Single edits to a minibinder against the RNA-binding protein YhbY

The target is YhbY from Myxococcota, an RNA-binding protein involved in ribosome assembly. The site comprises two helices and their neighbouring loops, where small and hydrophobic side chains lie among acidic ones.

Target sequence: MKAELTGKDRRHLRALGHDLDPVVQLGKQGLTDGVAAATDVALGTHELIKIKLGTECPDPADEVGEALASSLGAHLVQVLGKTILLFRPNPQKRKVFLPGEPVPKPANKAKSKPRRQRKPQKTDEERPRRPAARS

Starting design, a 73-residue minibinder: SPEEFFALLERGELPLSNAHLEIALYLLKRAVAQGDERTIRAARRFAERFRDEAMKNPRLRPVFEKILAVLNQ

Backbone model:
């Protein structure tokens, strides 16, 4: 596990995090043990997560971000207004890779375009469904 | 590690704030559920060292009492 993120790593993670929906939200009670639990689970599941503090949250975002990062073994990627971006790689199920990290290559798939549809249209009347090439 | 988190609290290297105590409560509950005796002992040392300070502070006392309750199980 990488001990410290570089500036390039942080820029990469911020770019990935820009469009994330928050998966953890703090309200009037602020940081609670339940929020810590939810954050821990979310880091294990997604590796890179966004946390949103509601306007009623009494805890400052920078304190929340630092406390969660240090306690849960996560990197604090960004604190921006009322949002926090945290990163913790999960060695059992890596999903988010840093620049320069070796990424396992999928066997023999990269050559064709992704066919983004799993639509079960097996009833296209042509059995090319079986072979694409017709199928 | 959670044991190290409590050690940092005990040494005063992390703030004694409500946020850090709420996290401490979570980690302690998890340690109890997992039977993680090293973390439980570290939490106990932290609690003994900071009991007077935390109990005098009305903002910290409610969460600190929950920590003590878990430790007394």
């Amino acid at each position: 596990m990488k001990a410290e993120l570089t500036g390039k790593d942080r820029r990469h993670l911020r770019a990935l995090g820009h469009d994330l929906d928050p998966v953890v939200q703090l309200g009037k009670q602020g940081l609670t043990d339940g929020v810590a639990a939810a954050t821990d689970v979310a880091l294990g599941t997604h590796e890179l997560i966004k946390i949103k503090l509601g306007t009623e949250c009494p805890d400052p975002a920078d304190e929340v971000g630092e406390a969660l990062a240090s306690s849960l073994g996560a990197h604090l990627v960004q604190v921006l207004g009322k949002t926090i971006l945290l990163f913790r790689p999960n060695p059992q199920k890596r999903k988010v890779f840093l620049p320069g990290e070796p990424v396992p290559k999928p066997a023999n798939k990269a050559k064709s375009k992704p066919r983004r549809q799993r639509k079960p249209q097996k009833t296209d009347e042509e059995r090319p469904r079986r072979p694409a090439a017709r199928s | 590690s959670p044991e190290e988190f409590f050690a940092l609290l005990e040494r005063g290297e992390l703030p004694l704030s409500n946020a850090h105590l709420e996290i401490a409560l979570y980690l302690l509950k998890r340690a109890v559920a997992q039977g993680d005796e090293r973390t439980i002992r570290a939490a106990r040392r932290f609690a003994e060292r900071f009991r007077d300070e935390a109990m005098k502070n009305p903002r910290l006392r409610p969460v600190f009492e929950k920590i003590l309750a878990v430790l007394n199980q």

On the target, one helix presents D33, A36, A37 and D40, and the other E63, A67, L68, S71 and L72, while loops supply L31, T32 and D59. The binder meets this surface mainly through its helix 2. All structures and changes in binding described here are computed, with none measured experimentally. Each mutant adds one edit to the working design, meaning the best design up to that point.

1. R30L, in binder helix 2, weakens predicted binding. The arginine forms a salt bridge with target D40, whereas the shorter, uncharged leucine only grazes that residue. Loss of the charge pair is the likely cost, and the working design keeps R30.

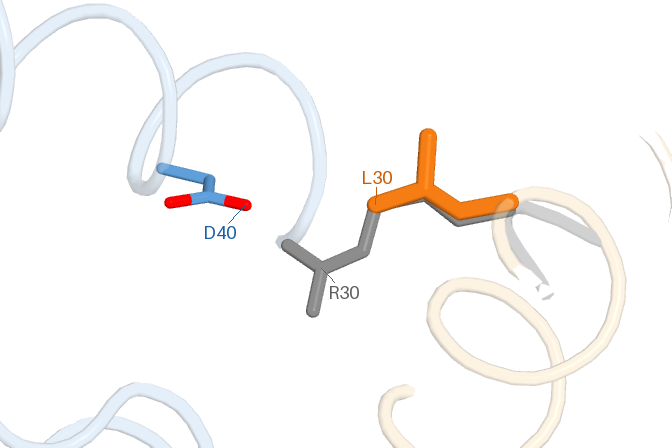
R30L beside target D40, with the old side chain in gray, the new one in orange and target residues in blue. These views use one predicted model apiece and draw its polar contacts as dashes; a bond that most other predictions lack is treated as absent in the text.

2. With E22F, also in helix 2, the modelled interface deteriorates sharply. Binder E22 lies against target L31 and T32 and hydrogen-bonds to the backbone of D33, despite the nearby negative charge of that aspartate. Phenylalanine cannot make this bond and may be too bulky for the space. The mutant has no reliably predicted binding position, so these explanations rest on the old contacts alone.

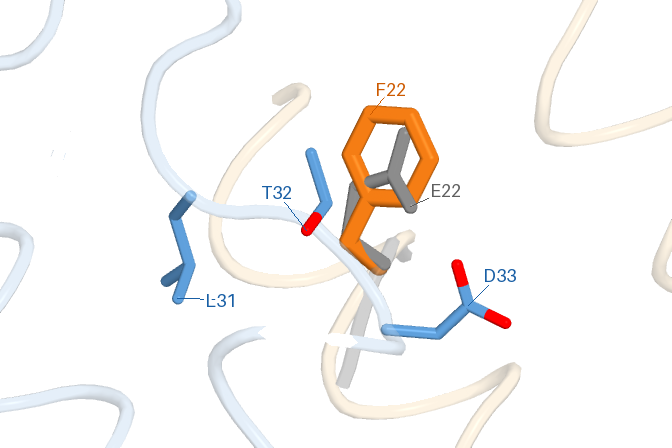
E22F with target L31, T32 and D33.

3. The helix 2 mutant L25M is a poorer predicted binder. Both leucine and methionine rest against target D33, so the contacts do not explain the difference. The more flexible methionine may pay a higher price for being held in place.

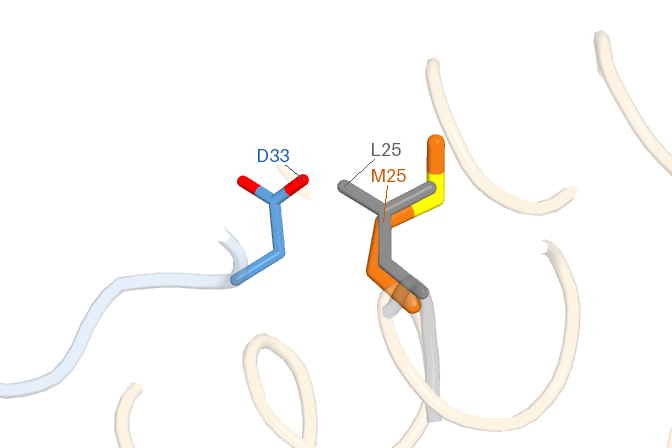
L25M next to target D33.

4. L25K brings computed binding down. Lysine keeps the contact that leucine makes with target D33 and adds a salt bridge to it. Binder K29 already pairs with D33 in the working design, so another positive charge may offer little. Together with the methionine result, this suggests that branched leucine suits the position better than a long, flexible chain, and L25 stays.

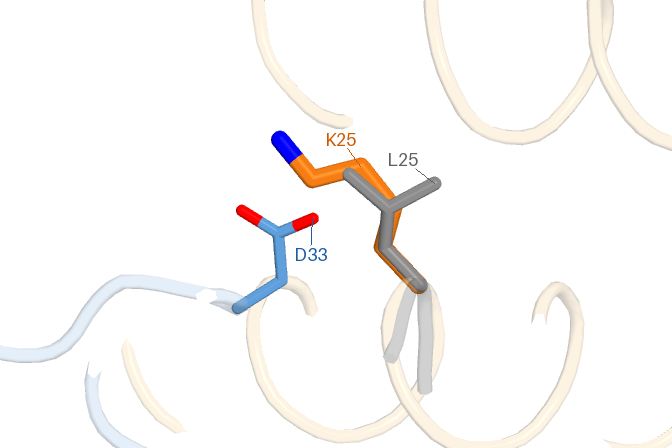
L25K next to target D33.

5. R30P is expected to give a weaker binder. Proline gives up the salt bridge to target D40 and makes no lasting contact of its own, and binder Y26 also stops packing against D40. Toward the other end of helix 2, binder N18 gains a hydrogen bond to target D59, and binder A19 meets target E63 and V64. Proline may bend or shift the helix, and the new contacts apparently fail to offset the losses around D40.

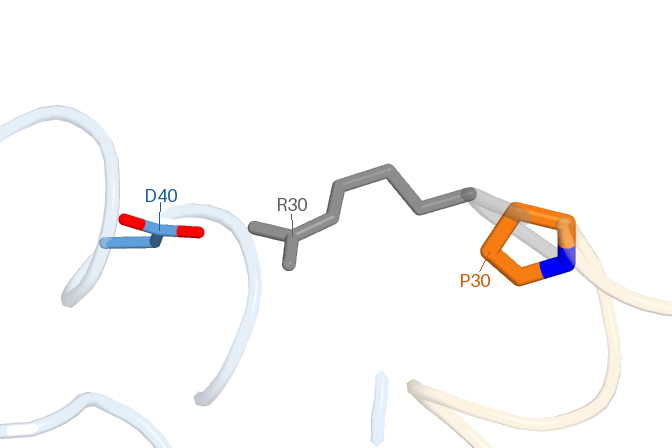
R30P and target D40.

6. Predicted binding is much weaker with I23H, in helix 2. Binder I23 sits in the middle of the site, against target L31, A67, L68 and S71. The histidine mutant cannot be placed on the target with confidence. A plausible reason is that its polar ring is poorly matched, in shape and hydrogen-bonding needs, to this largely nonpolar patch.

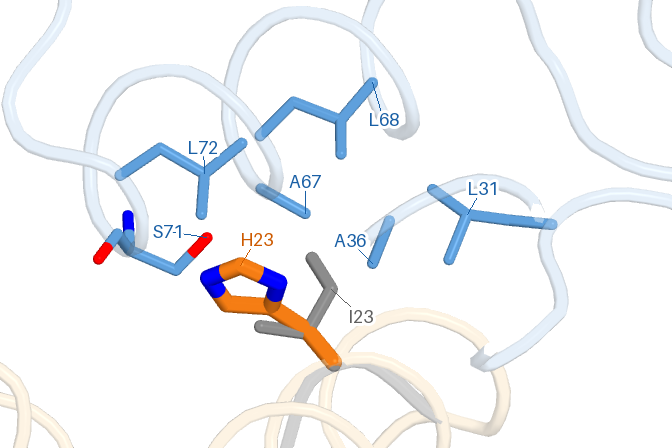
I23H laid onto the earlier design's pose, with target L31, A36, A67, L68, S71 and L72.

7. Y26F, in helix 2, makes a far poorer predicted binder. The tyrosine spreads across target D33, A36, A37, D40 and L72 and hydrogen-bonds to D40. Phenylalanine lacks only the hydroxyl, yet the arrangement of the complex becomes uncertain. This points to the hydroxyl, probably through its bond to D40, as an anchor for which the ring alone cannot substitute.

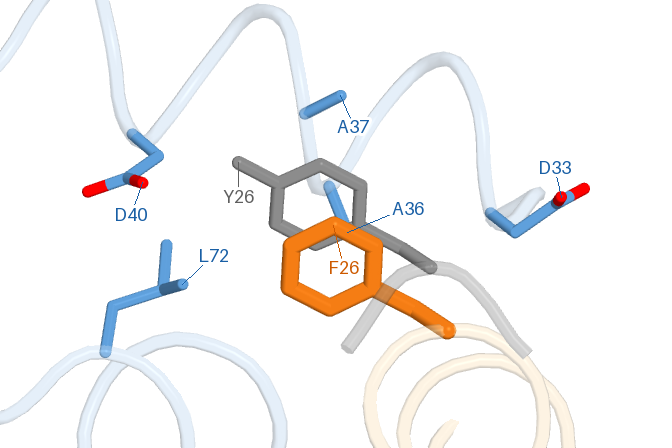
Y26F among target D33, A36, A37, D40 and L72.

8. With N18R, at the start of helix 2, the modelled interface improves greatly. Asparagine only brushes target L31. Arginine reaches the backbone of target Q29 and L31, hydrogen-bonding to both, and forms a salt bridge with D59. Its length and positively charged, donor-rich tip seem well suited to loop carbonyls lying beside an acid. N18R enters the working design.

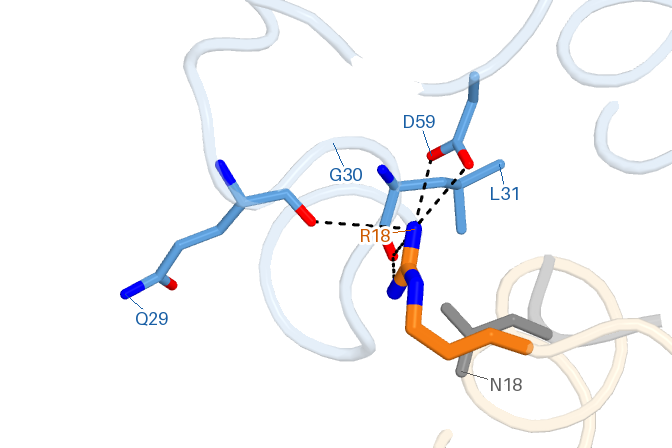
N18R with target Q29, G30, L31 and D59.

9. E22Q sends computed binding down steeply. Glutamine removes the negative charge next to target D33 while keeping the packing against L31 and T32 and the hydrogen bond to the D33 backbone. Elsewhere, binder A19 loses contact with target L31. These modest changes do not account for so large a drop, particularly as separating like charges would ordinarily be expected to help. E22 is retained.

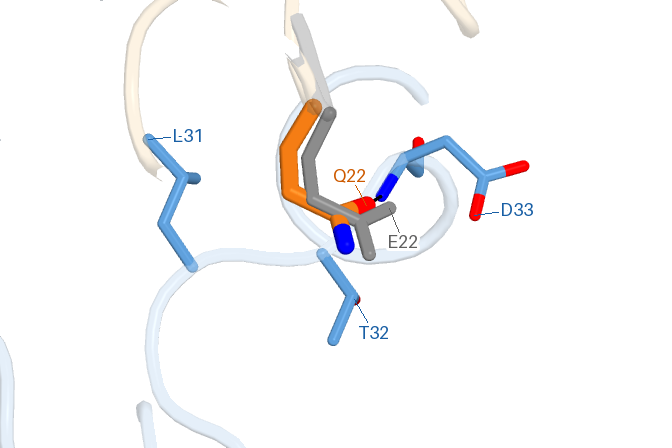
E22Q with target L31, T32 and D33.

10. The R18H mutant is expected to be a much weaker binder. Histidine makes only glancing contact with target L31, in place of arginine's hydrogen bonds to the Q29 and L31 backbone and its salt bridge to D59. It thus resembles the original asparagine. Both are shorter than arginine and largely uncharged, which supports the inference that this position needs reach and positive charge.

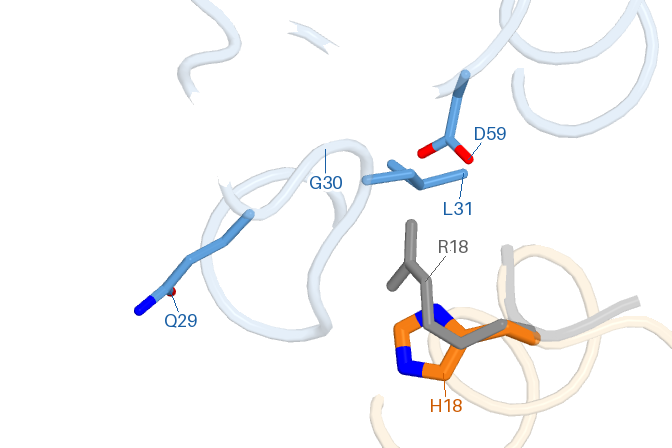
R18H with target Q29, G30, L31 and D59.

11. F5L, in binder helix 1, leaves predicted binding essentially unchanged. Leucine touches target S71 as phenylalanine does. Binder I23 gains contact with target A36 and L72, while binder S17 loses its hydrogen bond to target E63 and binder A19 parts from target L31. The gains and losses may cancel, and an aromatic ring seems unnecessary here. The working design keeps F5.

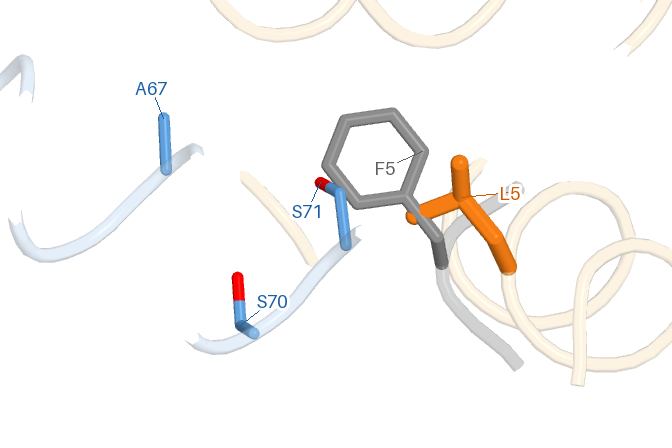
F5L near target A67, S70 and S71.

12. The modelled interface deteriorates with R30Y. Tyrosine finds no stable partner on the target, and the salt bridge to D40 is gone. Leucine, proline and tyrosine differ widely in shape but all fall short of arginine, so the missing positive charge is the simplest shared explanation.

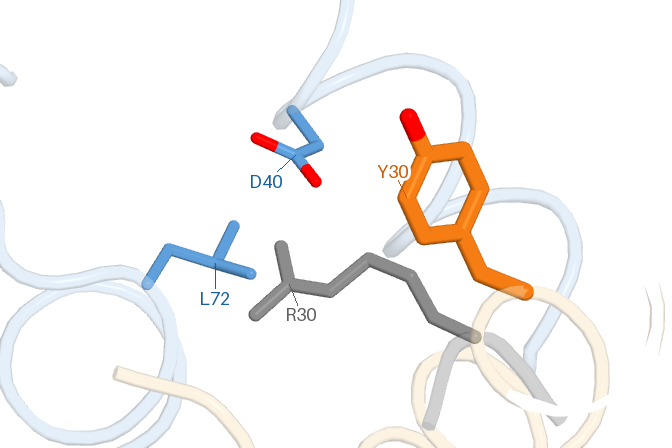
R30Y with target D40 and L72.

13. H20Y, in helix 2, strengthens predicted binding. In the working design, histidine lies against target E63 and A67, whereas tyrosine contacts only A67. No new contact explains the gain, although the larger ring may cover the small, nonpolar alanine more effectively. H20Y is carried forward alongside N18R.

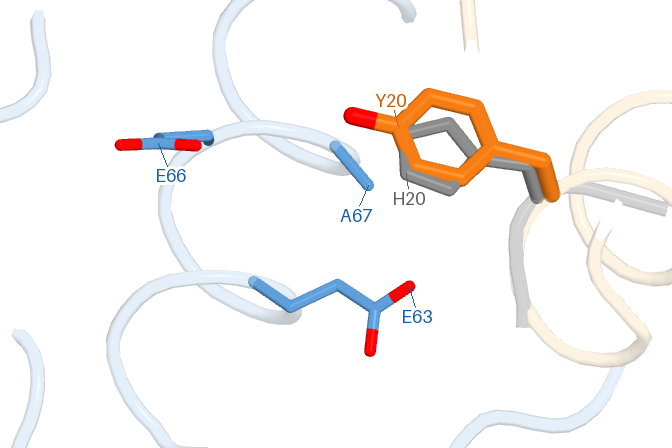
H20Y near target E63, E66 and A67.

14. Computed binding falls a long way with Y26K. Lysine could in principle pair with target D33 or D40, but no dependable binding position emerges for the mutant. A narrow, charged chain probably cannot reproduce the way tyrosine covers target A36, A37 and L72 while holding a hydroxyl against D40.

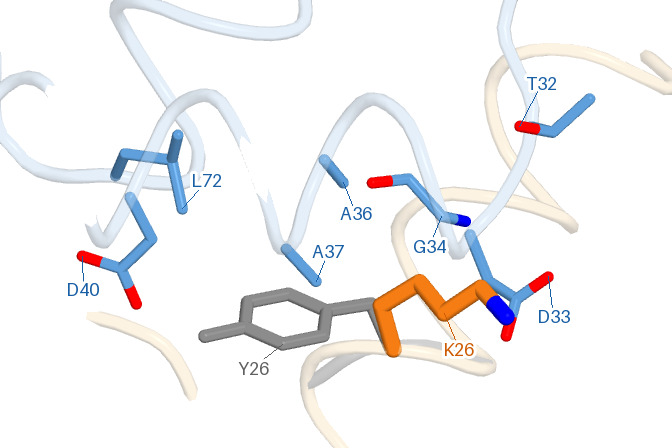
Y26K laid onto the earlier design's pose, with target residues including D33, A36, A37, D40 and L72.

15. Y26N yields a much poorer predicted binder. Asparagine can donate hydrogen bonds, but it is probably too short to replace tyrosine's bond to target D40 or its broad packing, and the placement of the binder is again uncertain. The phenylalanine, lysine and asparagine mutants together suggest that this position needs both the ring and its hydroxyl.

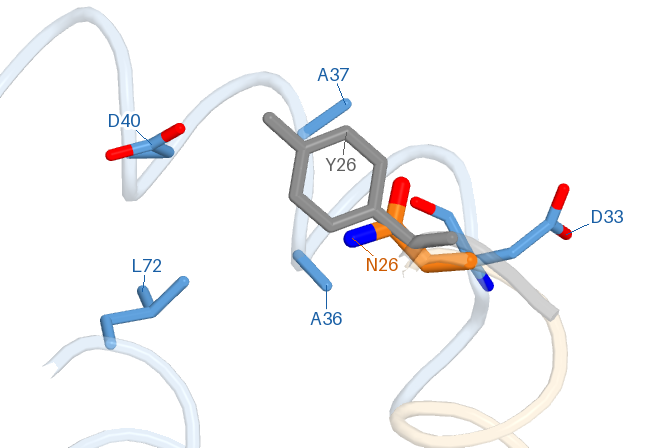
Y26N among target D33, A36, A37, D40 and L72.

16. With I23P, computed binding goes up. Isoleucine contacts target L31, A67 and L68 in the working design, while proline keeps L31 and exchanges the others for A36 and S71. The surroundings also adjust: binder F5 meets target S70, binder L27 meets target S71, and binder A19 moves from target L31 to E63. Proline usually strains a helix, but unlike histidine it is compact and nonpolar, and it may let helix 2 settle more favourably on this patch. I23P joins the working design.

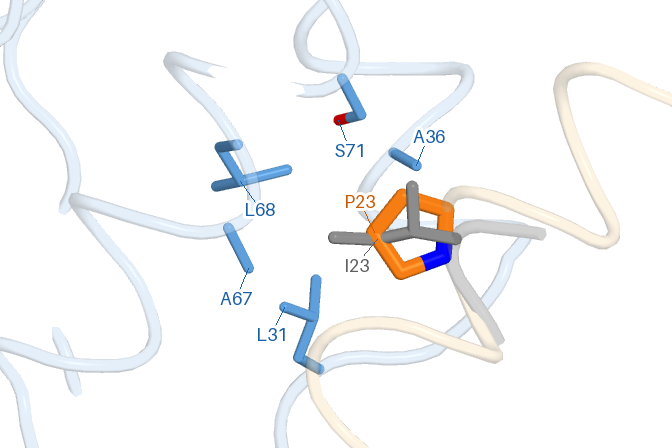
I23P with target L31, A36, A67, L68 and S71.

17. E22Q, now made in the presence of Y20 and P23, leaves the modelled interface about as good as before. Glutamine again preserves the contacts with target L31 and T32 and the bond to the D33 backbone, while binder P23 loses contact with target A36. The contrast with mutant 9 shows that the effect of an edit can depend on the rest of the binder. The contacts do not say why, and the tolerance cannot be assigned to Y20 or P23 individually. The working design keeps E22.

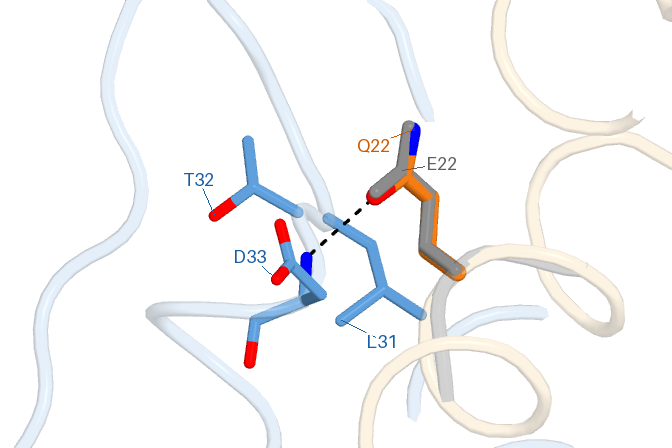
E22Q alongside target L31, T32 and D33.

The best design of the series is mutant 16, which carries N18R, H20Y and I23P. It is a far better predicted binder than the starting design, and its interface is modelled with confidence.

Final sequence: SPEEFFALLERGELPLSRAYLEPALYLLKRAVAQGDERTIRAARRFAERFRDEAMKNPRLRPVFEKILAVLNQ

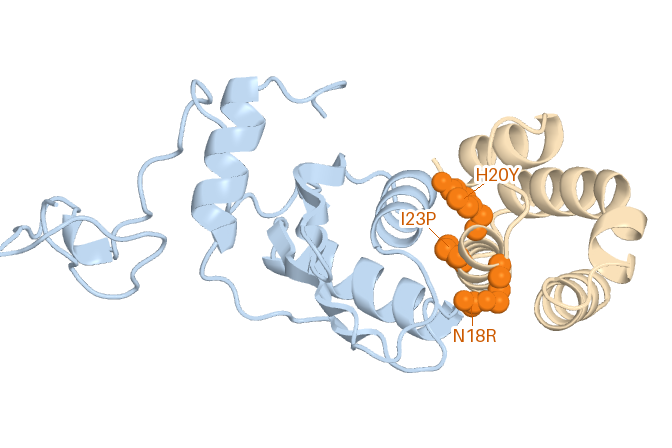
The final complex, with the target in pale blue, the binder in pale orange and side chains that differ from the start as orange spheres.

Against this target, the predictions favour a helix with a nonpolar centre and long, positively charged side chains toward each end. At one end, binder R18 pairs with target D59 and hydrogen-bonds to the L31 backbone. At the other, binder R30 pairs with target D40, and binder K29, which is not varied, with target D33. Between them, position 26 calls for tyrosine, with its ring on the target helices and its hydroxyl at D40. Position 23 suits a compact nonpolar residue against target L31, with proline ahead of isoleucine. Position 22 favours a side chain that can hydrogen-bond to the target D33 backbone, for which glutamate is the dependable choice and glutamine serves only in some contexts. Tyrosine is preferred to histidine at position 20, leucine is favoured at 25, and position 5 accepts phenylalanine or leucine.

The predictions argue against shorter, neutral residues at binder position 18, a bulky nonpolar ring at 22, a polar ring at 23, long flexible chains at 25, loss of the ring or hydroxyl at 26, and loss of the charge at 30. Although the site is acidic, positive charge appears to help only where it adds a well-placed interaction without displacing a residue that already fits, as the lysines at positions 25 and 26 caution.